Mutating a minibinder against a tail assembly chaperone protein

The target is a tail assembly chaperone protein, with this sequence: MREAKTITLQDGERKFTFSIKPMSALKAERWLIRAAFALGGGLSSLTKDADATEIVKALSSVDYDKVAPLWDELLSCCEIVQGGATIPVDADTLDGKIDYPTTVFLLKAAAVQANFGFFGKGGFSHFLSTMRGVLTS

The starting minibinder is: NEEYYKNLALGEALFLILAFEIMDVFADEEDEEEAQKEIYELFKEAFEVYQAAANGNKEEAAKKMKKVLEKLKKKRQ

Co-folded model of the target and the binder:
């Protein structure tokens, strides 16, 4: 069972503490498969040495309805910790409490780290190769 | 509209790719406190890539993406 992680993020002059509970192993596996399908159509045309221009071009046809829910699910792993209570992270709480979009994106990054930091060195390269293989096979 | 959502999708996809690339570079870092400071700054730069893409500025997104990828390449060395 993966333990919840706590992170404090700056939001302008304020600080917010978040608790991030990783998805279950099954949910994380399904999330990775969905991410592979959402991105892999574009990525399957690239070599491993593709430059930034090639990556941007390849991903220009990615479907918003396939990628946005991936981020929403990661954010749903998060809660704001405030005074011994927790407040779920969703669109309403973010709009009501967080002033800067950078704070939201740093929380998204922390959610990726909490869910997938177990890959270790080289594991992410294997994941990317698998993503390309799922779409080309 | 379709163009608006295509721009957002590109931004979200680039940010996801950069998040995984950053995690890969720092996976075995022993000084977690110093590593988190570097990770934090890189994610702020990744957000700028998102912004450029979401605003339809694909050339600027690629330019900023290149800078992030070059920093990650140096860190891997």

Every structure here, and every gain, loss or neutral effect, is a computational estimate rather than a measurement.

1. Problem: The binder's Tyr5, in helix 1, rests against the target's Tyr64. Is Y5F a gain-of-affinity substitution? Solution: No, predicted affinity is about unchanged, and the starting design remains the parent. Phenylalanine keeps the contact, suggesting that the hydroxyl adds little.

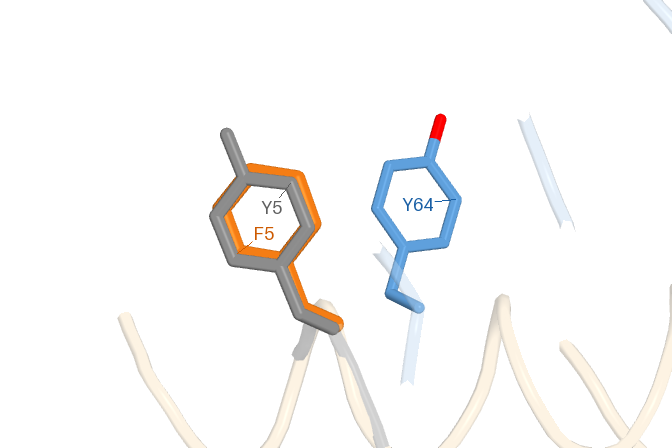
Y5F beside the target's Tyr64, with the old side chain gray, the new one orange and target residues blue, as in every close-up. Throughout, dashed lines are the polar contacts of just the one model drawn; only those that persist from model to model count as bonds in the text.

2. Problem: Phe20, in helix 1, sits among the target's Trp31, Val112, Phe116, Phe124 and Phe127. Could you say whether F20M is a favourable change? Solution: It is predicted to be neutral, so the parent stays. Methionine loses Val112 and Phe127 but holds the others; a flexible hydrophobic chain apparently suffices in this aromatic pocket.

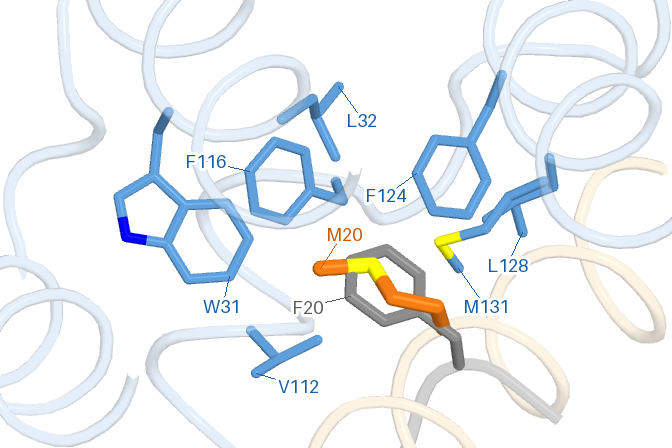
F20M among target residues including Trp31, Val112, Phe116 and Phe124.

3. Problem: Leu16, in helix 1, touches the target's Trp31, Leu39 and Trp71. Does L16D improve complementarity? Solution: No, predicted binding is far worse, and the mutant is discarded. Aspartate forms a salt bridge with the target's Lys108 but gives up leucine's hydrophobic contacts, while the binder's Glu12 loses its own bridge to that lysine. Burying a charge among nonpolar side chains probably costs much more than the new pairing repays.

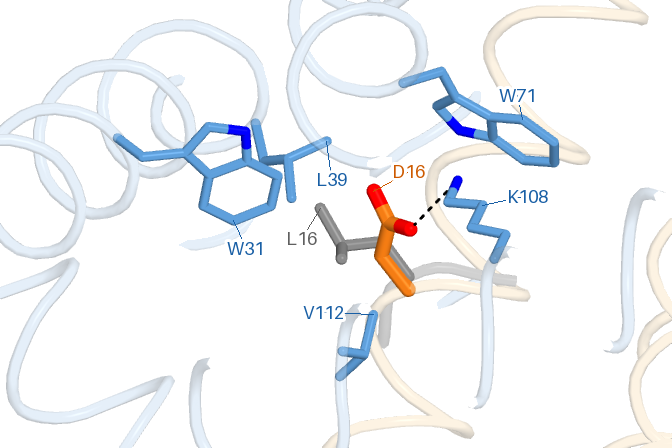
L16D with the target's Trp31, Leu39, Trp71 and Lys108.

4. Problem: Glu12, in helix 1, contacts the target's Val67 and Trp71, hydrogen-bonds to Trp71 and forms a salt bridge with Lys108. Does E12D push affinity up or down? Solution: Up, by prediction, and this mutant becomes the parent. The shorter aspartate keeps the packing and a backbone hydrogen bond with Trp71, but loses the other hydrogen bond and the salt bridge. These contacts do not explain the gain.

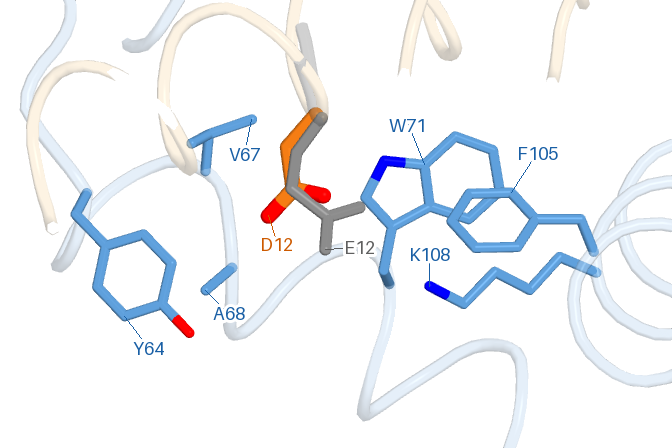
E12D near the target's Val67, Trp71 and Lys108.

5. Problem: Phe43, in helix 2, lies against the target's Ala109. Is F43V a gain-of-affinity substitution? Solution: Yes, predicted affinity improves, making E12D/F43V the parent. Valine touches both Leu106 and Ala109, and the binder's Tyr40 reaches the target's Leu9. A compact, branched side chain may sit against this target helix better than a bulky ring.

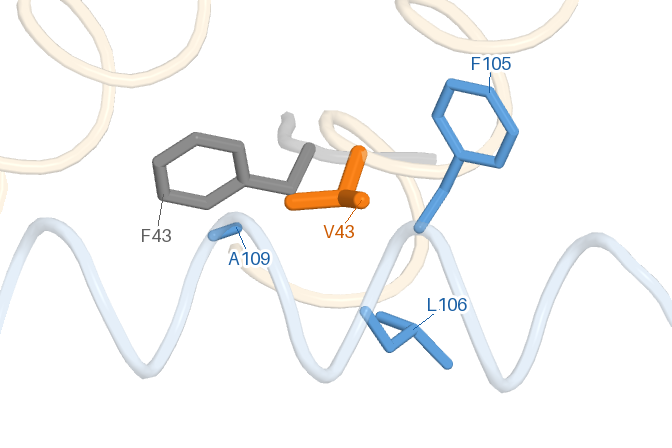
F43V facing the target's Phe105, Leu106 and Ala109.

6. Problem: Ala62, in helix 3, meets the target's Thr53 and Val56. Would you call A62W favourable? Solution: It is neither favourable nor harmful in the model, and is not kept. Tryptophan adds contact with the target's Ala52, but the binder's Lys58 loses Val56, so the changes may cancel.

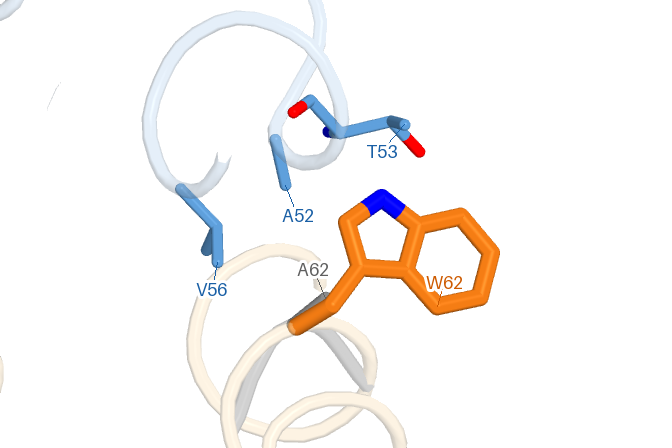
A62W with the target's Ala52, Thr53 and Val56.

7. Problem: Leu8, in helix 1, leans on the target's Tyr64. Does L8V improve the fit? Solution: No, computed binding is much the same, and the parent stands. Valine still reaches the ring, so leucine's extra length seems unnecessary.

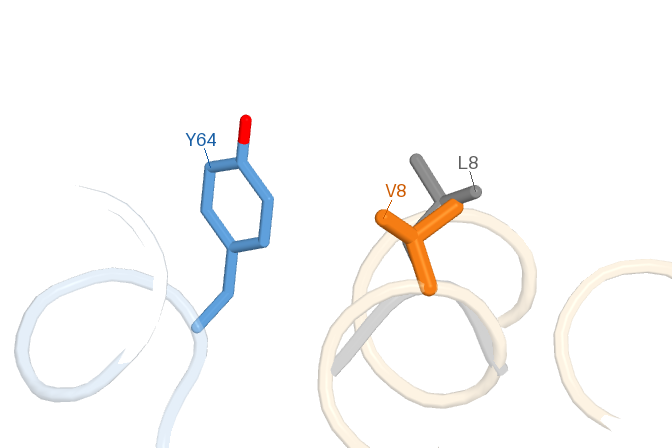
L8V next to the target's Tyr64.

8. Problem: Val43 touches the target's Leu106 and Ala109. Which way does V43I move affinity? Solution: Neither way, the prediction suggests, so valine stays. Isoleucine has the same partners, consistent with this site suiting either branched aliphatic residue.

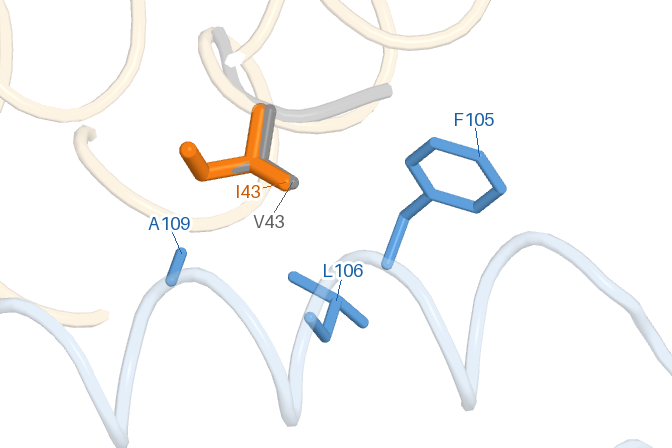
V43I opposite the target's Phe105, Leu106 and Ala109.

9. Problem: Ala62 still faces the target's Thr53 and Val56. Does A62F bring a gain in affinity? Solution: No, predicted affinity holds level, and alanine is retained. Phenylalanine trades Val56 for Ala52, and the binder's Lys58 again loses Val56. As with tryptophan, extra bulk seems to rearrange the packing without improving it.

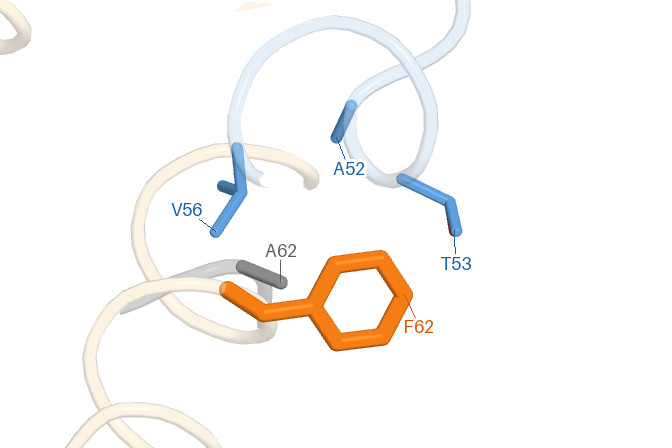
A62F with the target's Ala52, Thr53 and Val56.

10. Problem: Phe47, in helix 2, covers the target's Pro101, Thr102 and Phe105. Could you say whether F47M is favourable? Solution: It is computed to be neutral and is left behind. Methionine covers the same patch, which suggests that nonpolar surface matters here more than aromatic stacking.

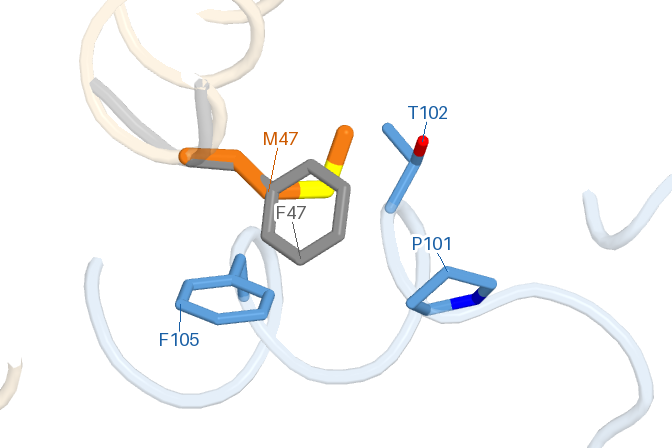
F47M over the target's Pro101, Thr102 and Phe105.

11. Problem: Val25, in helix 1, makes a backbone hydrogen bond with the target's Lys121. Does V25I improve complementarity? Solution: No, modelled binding is essentially unchanged, as is the parent. The bond persists, presumably because it does not rely on the binder's side chain.

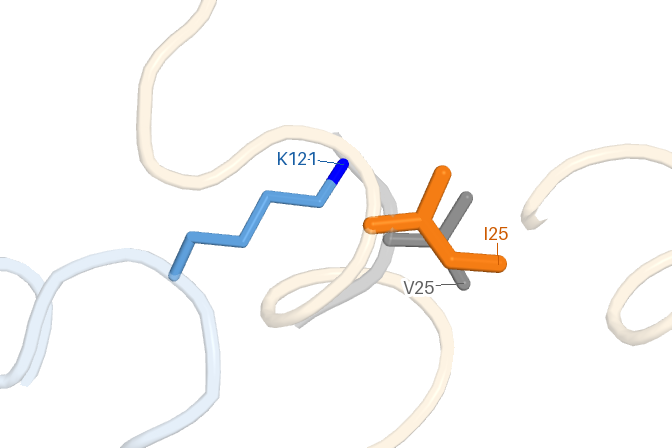
V25I near the target's Lys121.

12. Problem: Asp12 contacts the target's Val67 and Trp71, with a backbone hydrogen bond to the latter. What is your opinion: does the reversal D12E push affinity up or down? Solution: In neither direction, by prediction, so aspartate stays. Glutamate recovers its extra Trp71 hydrogen bond and the Lys108 salt bridge to no apparent benefit. With Val43 present, aspartate's earlier advantage does not reappear, so it may depend on context.

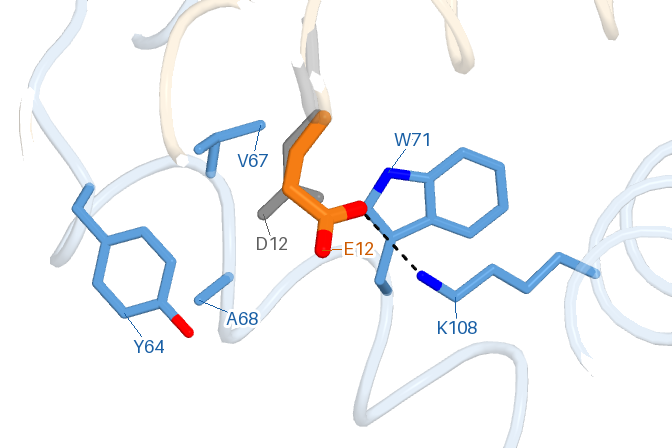
D12E near the target's Val67, Trp71 and Lys108.

13. Problem: Glu29, in the loop after helix 1, has no lasting contact with the target. Is E29P a gain-of-affinity substitution? Solution: No, predicted affinity hardly moves, and the mutation is dropped. Proline makes no stable contact either, and any stiffening of the loop seems to matter little.

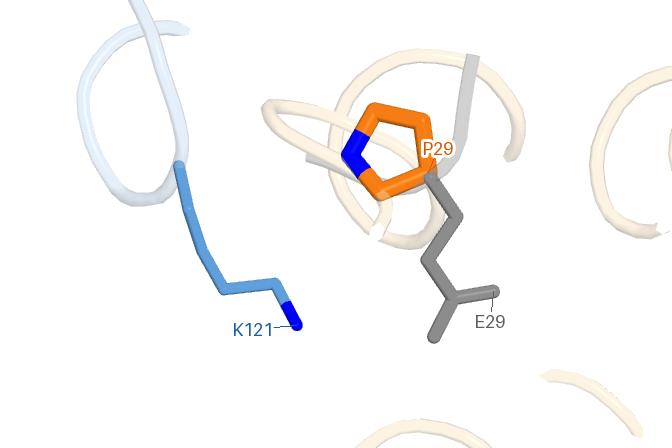
E29P with the target's Lys121.

14. Problem: In the parent, Asp24 of helix 1 only grazes the target's Gly120 and Lys121. Is D24Y a favourable change? Solution: The model finds it neutral, and aspartate remains. Tyrosine settles against Lys121, Gly122 and Phe124, while the binder's Ala27 loses Lys121. This glycine-rich target loop may be too pliable to reward added packing.

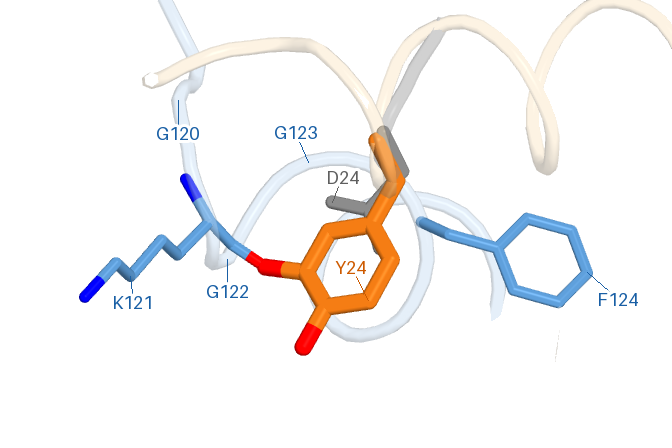
D24Y along the target's Gly120 to Phe124.

15. Problem: Leu69, in helix 3, brushes the target's Ala52 and Ile55. Does L69D improve complementarity? Solution: No, predicted binding is about the same, and the parent is unchanged. Aspartate only skims Ala52. Unlike position 16, this site is peripheral, so a charge can probably stay in water.

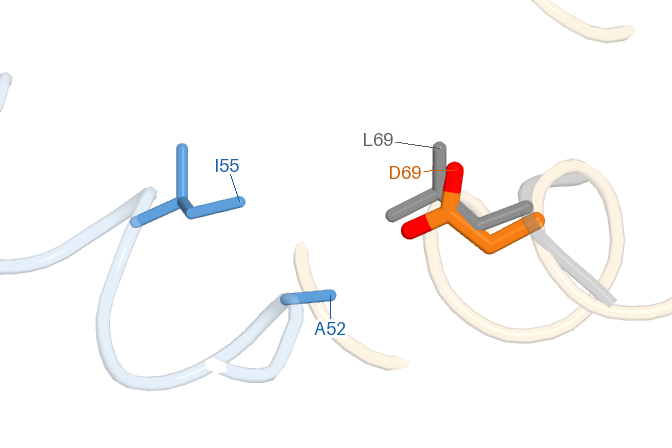
L69D near the target's Ala52 and Ile55.

16. Problem: Ile17, in helix 1, touches the target's Leu39. Does I17L send affinity up or down? Solution: Neither, it seems from the model, so isoleucine is kept. Leucine contacts the target's Leu128 instead, plausibly an even exchange of hydrophobic partners.

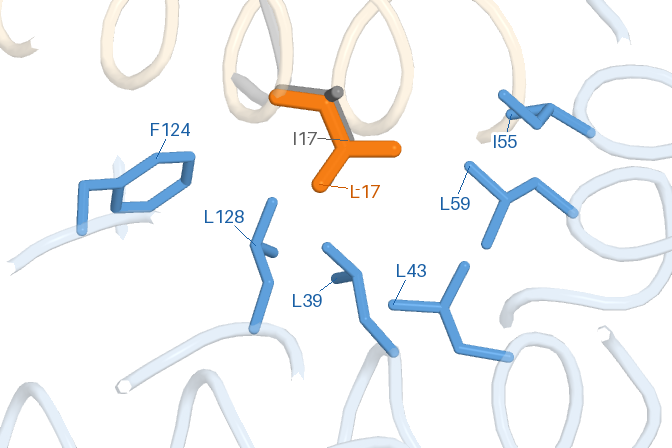
I17L among target residues including Leu39, Leu43 and Leu128.

17. Problem: Asp12 still lies against the target's Val67 and Trp71. Does D12L gain affinity? Solution: No, the predicted affinity is similar, and the parent holds. Leucine keeps those contacts and the backbone hydrogen bond, and adds the target's Tyr64 and Ala68. A negative charge therefore appears dispensable here.

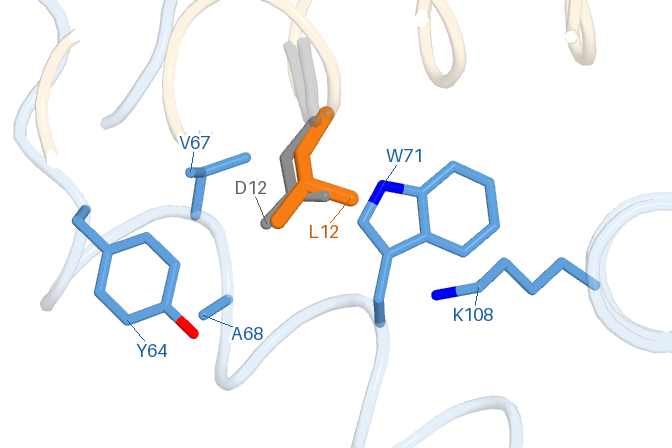
D12L with the target's Tyr64, Val67, Ala68 and Trp71.

18. Problem: Ala19, in helix 1, makes only glancing contact with the target's Trp71 and Val112. Could you say whether A19V is favourable? Solution: Yes, it is predicted to be favourable and is carried forward. Valine nestles against the target's Ala109 and Val112, probably filling nonpolar space that alanine leaves open. Nearby, the binder's Phe20 gains the target's Leu128, and Asp24 and Asp28 gain contacts with Ser125 and Lys121, respectively.

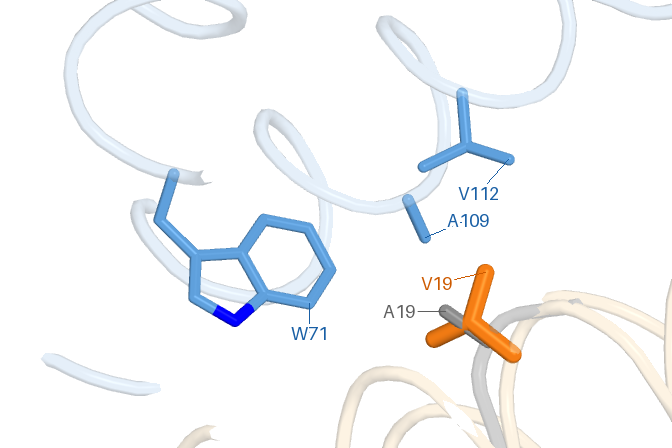
A19V with the target's Trp71, Ala109 and Val112.

The best design is E12D/A19V/F43V, predicted to bind far better than the starting one, with a confidently modelled interface: NEEYYKNLALGDALFLILVFEIMDVFADEEDEEEAQKEIYELVKEAFEVYQAAANGNKEEAAKKMKKVLEKLKKKRQ

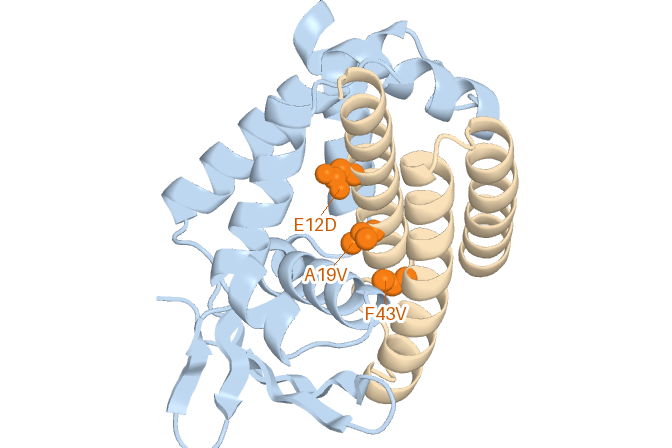
The final complex, with the target pale blue, the binder pale orange and the side chains that differ from the start as orange spheres.

The predictions favor a hydrophobic face on binder helix 1, supported by helix 2. Position 16 suits leucine against the target's Trp31 and Trp71, position 20 takes phenylalanine or methionine in the neighbouring aromatic pocket, and position 17 takes isoleucine or leucine. Around the target's Ala109, small branched side chains do best among those tried: valine at binder position 19, and valine or isoleucine at 43. Position 47 accepts phenylalanine or methionine over the target's Phe105. Aspartate is retained at position 12, though glutamate and leucine fare similarly in the later parent.

The clearest thing to avoid is a negative charge at position 16, even one that makes a salt bridge. Larger rings at binder positions 24 and 62 bring no predicted reward; the models respond better to a close nonpolar fit at the centre of the interface than to extra contacts along its edges.